# Fitting a minibinder to a barstar-domain protein

The surface covered by this 91-residue minibinder spans a helix, the neighbouring strand and the C-terminal tryptophan of a barstar domain-containing protein from Facklamia hominis. It mixes nonpolar side chains with acidic and basic ones.

Target sequence: MNYILDAVYCQDLKETYDYWIDLFDLPDYTGHNLDALWDAMTDRSYSRIEVNHARLFYEQLAERGLAFLDLLGDLDRDGYHQVIIKW

Starting binder: MREELEEIAERQKELKERVKEVRKKISESHEYAEALEEYEEALEELVEKIEEVLASGKASESEKIMLLALSETIVRVFSYSLERVIRMLSQ

Predicted complex (target, then binder):
Amino acid sequence: MNYILDAVYCQDLKETYDYWIDLFDLPDYTGHNLDALWDAMTDRSYSRIEVNHARLFYEQLAERGLAFLDLLGDLDRDGYHQVIIKW
Amino acid sequence: MREELEEIAERQKELKERVKEVRKKISESHEYAEALEEYEEALEELVEKIEEVLASGKASESEKIMLLALSETIVRVFSYSLERVIRMLSQ
């Protein structure tokens, strides 16, 4: 399964979690925190995730945006998904 | 904090050159060609930003801390793609 995660929609924390939950069809009870995203993403079938405009995580969310990028990198590193970053 | 940024700028320049060398060894149609192109561009932008901060002398401590964190994140998110290509080339 191929997904496009476009950081243009990640303008604040609430919108980022709402977007992520909708994009990956995560349970609507998914917590708005990184631990909850990690658990949800590692429980899913292997997929290809293309992250478009990835620099916007940093520009729009600063330090908190880097944590989302780190999560994506860790998903790729640990083999849960293929993550392709487009800066 | 200045010394740390200088060291990171040098490491990122070396990494950028390594990415460029690896890119020369794969075709433009390779599945990771675009990812490595993006990596090289991200590293170039990072180095330029660090050097701008160093030259200005005016960035706040929090801006410098954020650049250090950004540097680590860029390496983390691209490193596995680079390692996969290098592994493929060594076979």

All structures and binding changes here are computed from modelled interfaces, not measured. Each trial mutates the template, meaning the best binder so far.

## Trial 1: Positions 34 and 66

How would predicted binding shift with glutamate 34 to isoleucine and methionine 66 to tyrosine?

It would likely weaken sharply. On the binder's second helix, Ile34 cannot keep glutamate's salt bridge to target Lys86. On the third, Tyr66 preserves methionine's contacts, reaches target Leu66 and hydrogen-bonds to the backbone of target Tyr58. The lost charge pair may outweigh these gains, though neither mutation is tested alone.

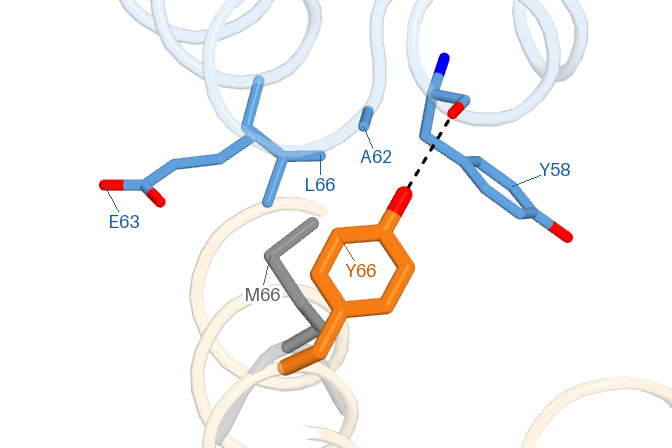
Methionine 66 to tyrosine beside target Tyr58, Ala62, Glu63 and Leu66, with the old side chain gray, the new one orange and target residues blue. In every panel, a dashed line is a polar contact in that particular model; the text goes by what most predictions agree on, which may be fewer bonds.

## Trial 2: Position 45

Consider glutamate 45 to methionine. Does it raise, lower or preserve predicted binding?

It roughly preserves it. This second-helix position trades a salt bridge to target Arg55 and a hydrogen bond to target Trp87 for packing against that tryptophan. Nonpolar contact may compensate, but the template stays.

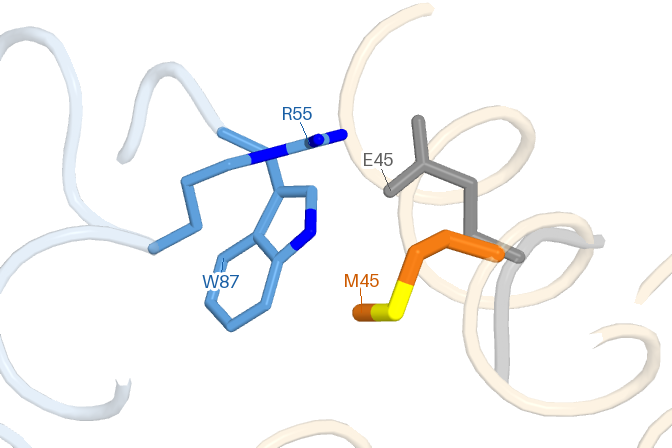
Glutamate 45 to methionine, with target Arg55 and Trp87.

## Trial 3: Position 31

Does the glutamate 31 to aspartate variant retain, exceed or fall short of the template's modelled binding?

It falls far short. Glu31 sits in a binder loop without a steady hold on the target, yet shortening it leaves the complex with no reliable predicted arrangement. The contacts do not explain this.

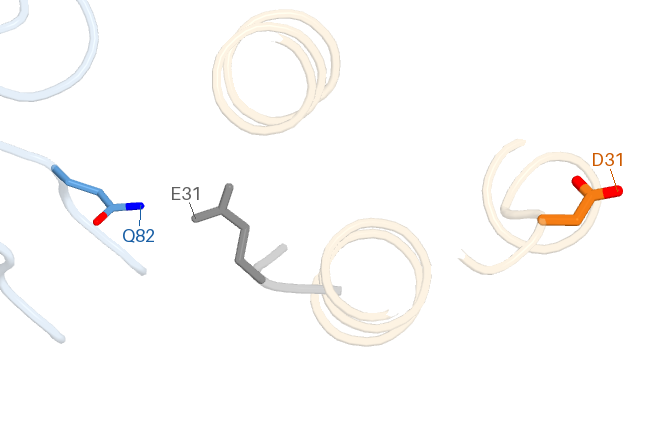
Glutamate 31 to aspartate, overlaid on the earlier design's pose, with target Gln82.

## Trial 4: Position 80

Is tyrosine 80 to histidine expected to harm binding?

No, it is about neutral. Tyr80, on the third helix, lies against target Arg77. Histidine keeps that contact and adds target Asp76, suggesting that a smaller ring can serve here. Tyrosine is retained.

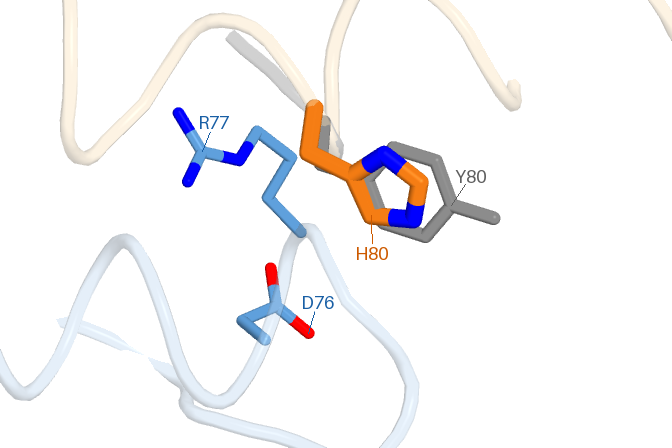
Tyrosine 80 to histidine, with target Asp76 and Arg77.

## Trial 5: Position 78

How does the phenylalanine 78 to aspartate variant compare with the template in predicted affinity?

It is much weaker. Phe78 extends from the third helix onto target Ile85 and Trp87, while the aspartate variant cannot be placed with confidence. A charge is probably costly against this nonpolar patch.

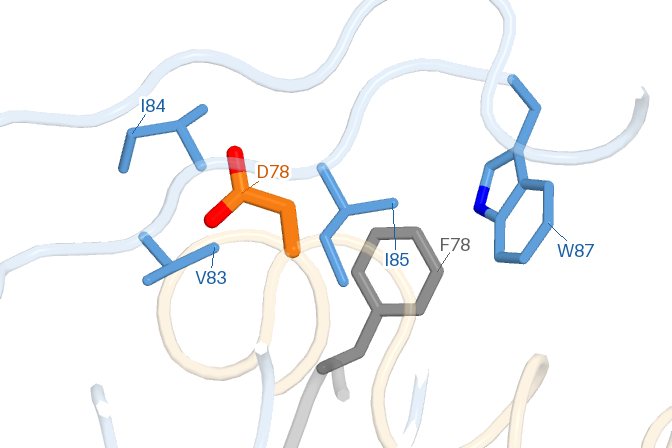
Phenylalanine 78 to aspartate, with target Val83, Ile84, Ile85 and Trp87.

## Trial 6: Positions 35 and 78

Is the binder predicted to bind better with alanine 35 to leucine and phenylalanine 78 to leucine?

No, worse. Leu35, on the second helix, presses more fully against target Ile84, but Leu78 loses target Trp87 and only grazes Ile85. Binder Glu34 and Glu38 also let go of target Lys86. Either mutation could be responsible.

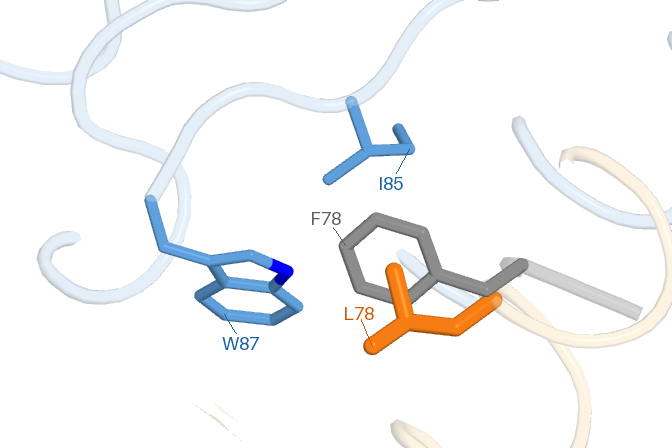
Phenylalanine 78 to leucine, with target Ile85 and Trp87.

## Trial 7: Position 69

What would happen to modelled binding if the binder took on alanine 69 to tryptophan?

It would likely weaken. The small third-helix alanine just brushes target Leu66, whereas tryptophan rests on both Leu66 and Glu63. However, binder Thr73 loses its hydrogen bond to target Asp70, and binder Arg76 its packing there. The bulky ring may nudge the helices out of fit.

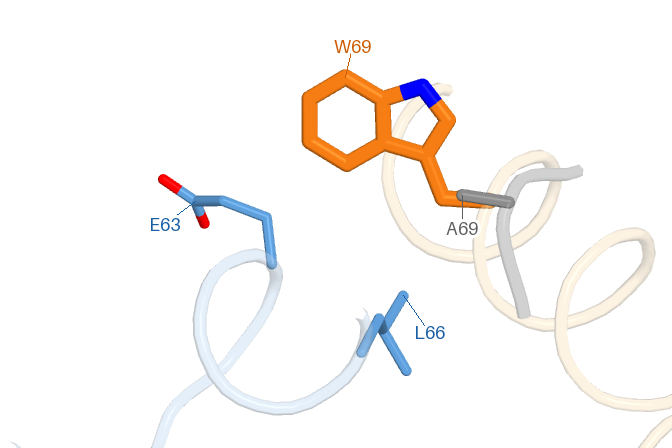
Alanine 69 to tryptophan, with target Glu63 and Leu66.

## Trial 8: Positions 38 and 66

Take glutamate 38 to glutamine with methionine 66 to lysine. Does predicted binding rise, fall or hold?

It rises greatly, and this variant becomes the template. Gln38, on the second helix, keeps glutamate's contact with target Lys86 and hydrogen bond to the Trp87 backbone, and now also packs against Trp87. Lys66 touches target Tyr58 and Glu63 more lightly than methionine did. Meanwhile, binder Glu31 engages target Arg48, Gln82 and Ile84, though some contacts elsewhere lapse.

Both mutations make the binder less negative, which may suit this acidic target, but their contributions cannot be separated.

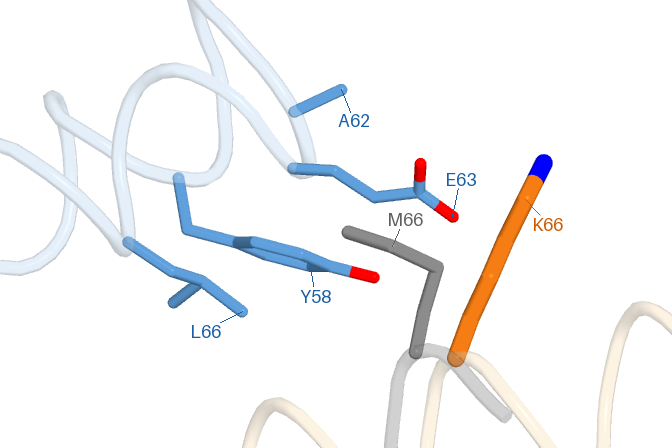
Methionine 66 to lysine, with target Tyr58, Ala62, Glu63 and Leu66.

## Trial 9: Positions 32 and 80

With tyrosine 32 to leucine and tyrosine 80 to tryptophan, does the variant match, exceed or trail the template's predicted binding?

It trails badly. Tyr32, on the second helix, hydrogen-bonds to target Gln82 and leans on Ile84; leucine does neither. Trp80 stays against target Gly73 but exchanges Arg77 for Ile85. Either lost foothold could matter.

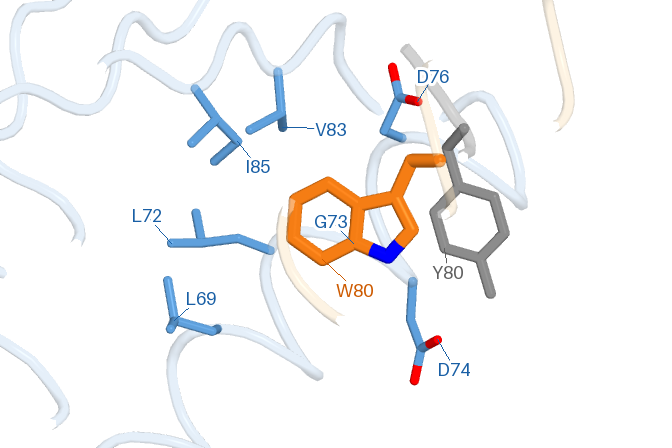
Tyrosine 80 to tryptophan, with target residues including Gly73, Asp76 and Ile85.

## Trial 10: Position 80

Is tyrosine 80 to proline deleterious to computed binding?

Yes, severely. The ring that covered target Gly73 and Arg77 is gone, and the binder's placement becomes uncertain. Proline lacks a backbone amide hydrogen and probably disrupts the third helix.

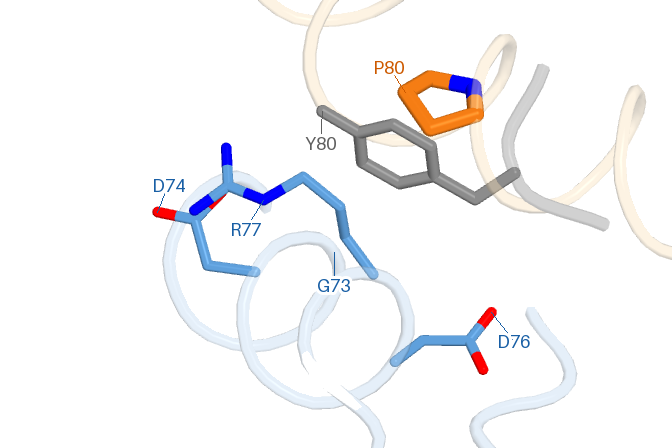
Tyrosine 80 to proline, overlaid on the earlier design's pose, with target Gly73, Asp74, Asp76 and Arg77.

## Trial 11: Positions 38 and 68

Where do glutamine 38 to glutamate and leucine 68 to tyrosine leave predicted affinity?

Far below the template's. Glu38 keeps the backbone hydrogen bond to target Trp87 but stops packing against that residue, and binder Glu31 loses its salt bridge to target Arg48. Position 68, on the third helix, makes no lasting target contact either way. This fits a preference for glutamine at 38, although Tyr68 could act indirectly.

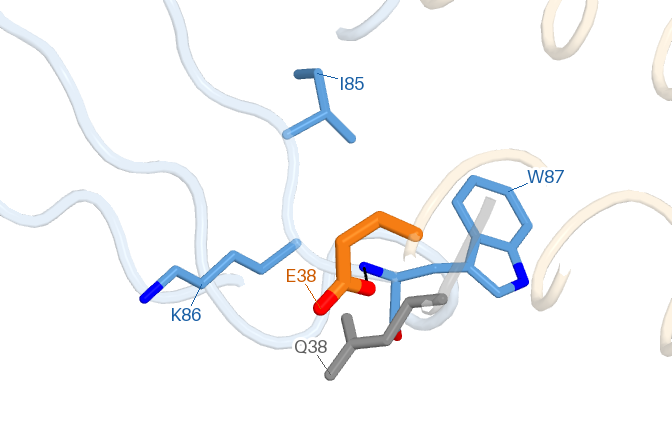
Glutamine 38 to glutamate, with target Ile85, Lys86 and Trp87.

## Trial 12: Positions 32 and 78

Do tyrosine 32 to phenylalanine and phenylalanine 78 to tyrosine improve modelled binding?

No, it is much worse. Without a hydroxyl, Phe32 keeps target Ile84 but loses the hydrogen bond to Gln82. Tyr78 gains a bond to the backbone of target Ile85 but leaves Trp87, as does binder Gln38. The new bond apparently cannot repay the combined losses.

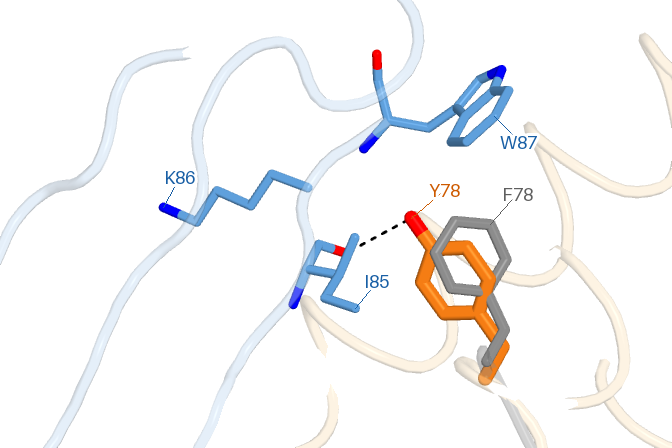
Phenylalanine 78 to tyrosine, with target Ile85, Lys86 and Trp87.

## Trial 13: Positions 31 and 78

How would predicted binding respond to glutamate 31 to tyrosine and phenylalanine 78 to isoleucine?

It would probably not shift, so the template stands. Tyr31 packs against target Arg48 and Ile84, giving up glutamate's salt bridge and hydrogen bond. Ile78 no longer holds the target, but binder Tyr39 now reaches target Ile85 and bonds to its backbone, perhaps compensating.

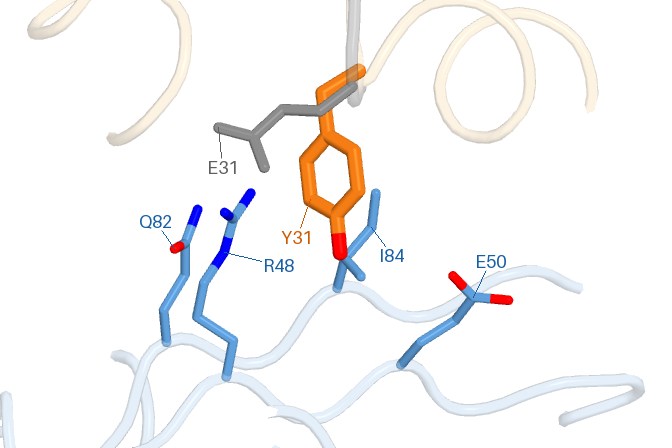
Glutamate 31 to tyrosine, with target Arg48, Glu50, Gln82 and Ile84.

## Trial 14: Position 39

Consider tyrosine 39 to histidine. Does it raise, lower or preserve expected binding?

It raises it, and the mutation is carried forward. In the template, Tyr39 on the second helix has no stable target contact. Histidine hydrogen-bonds to the backbone of target Ile85, its compact polar ring plausibly suiting the strand's edge. Binder Tyr80 also gains a hydrogen bond to target Arg77, and binder Arg84 bonds to target Tyr46 and the His81 backbone.

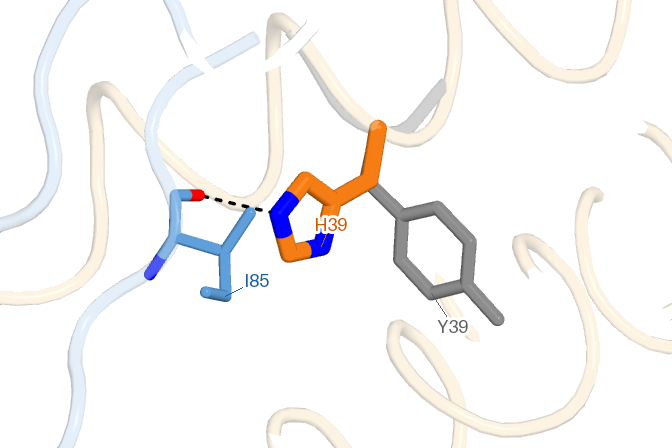
Tyrosine 39 to histidine, with target Ile85.

## Trial 15: Positions 66 and 78

Does a variant with lysine 66 to serine and phenylalanine 78 to asparagine retain, exceed or fall short of the template's computed binding?

It falls far short, with no trustworthy bound structure. Short polar side chains replace those resting on target Glu63 and Trp87, respectively. Asn78 recalls the earlier aspartate, but Ser66 may contribute too.

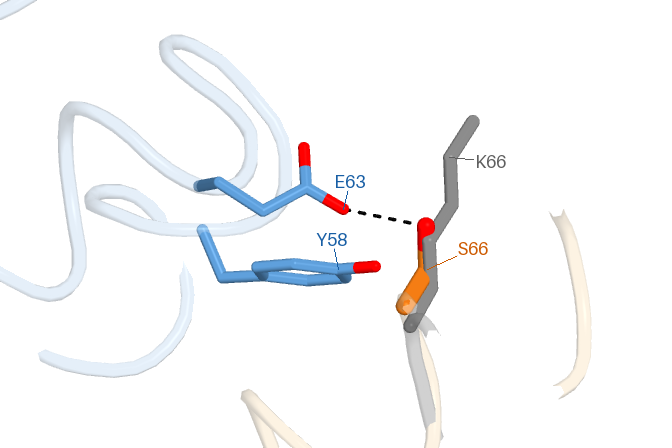
Lysine 66 to serine, with target Tyr58 and Glu63.

## Trial 16: Position 16

Is lysine 16 to arginine predicted to hurt binding?

No, it is about neutral and is not kept. This first-helix position keeps its positive charge, and neither side chain engages the target.

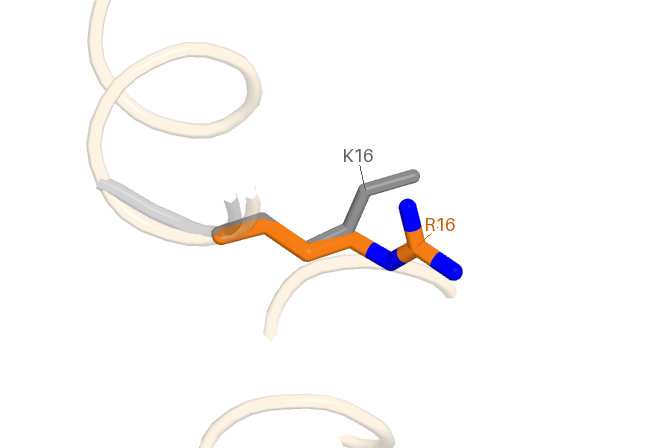
Lysine 16 to arginine, with no target residue near enough to draw.

## What does this target want from a binder?

The best design, from trial 14, carries glutamate 38 to glutamine, tyrosine 39 to histidine and methionine 66 to lysine. It has a confidently modelled interface and is predicted to bind far better than the starting binder.

Final binder: MREELEEIAERQKELKERVKEVRKKISESHEYAEALEQHEEALEELVEKIEEVLASGKASESEKIKLLALSETIVRVFSYSLERVIRMLSQ

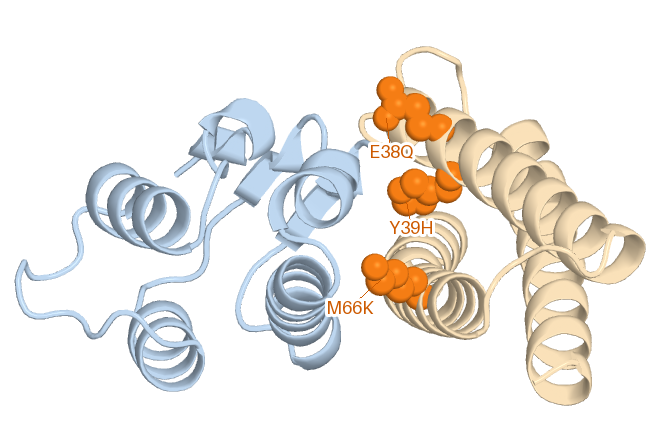
The final complex, with the target pale blue, the binder pale orange and side chains that differ from the start as orange spheres.

The predictions favor nonpolar cover for target Trp87, supplied by binder Ala42, Leu70, Ile74 and Phe78, with binder Val77 against target Ile85. Along the target's last strand they favor hydrogen bonders: binder Tyr32 to Gln82, and binder Gln38 and His39 to the backbone.

Around this core, the modelled interface pairs opposite charges: binder Glu31 and Glu34 with target Arg48 and Lys86, and binder Arg76 and Arg84 with target Asp70 and Asp76. Binder Lys66 lies against target Glu63, though its benefit appears only together with Gln38. A tyrosine or histidine ring at binder position 80 suits target Arg77.

The predictions disfavor short polar or charged residues at binder position 78, aspartate at 31, tryptophan at 69 and proline at 80. New contacts often fail to help when established ones are lost in exchange.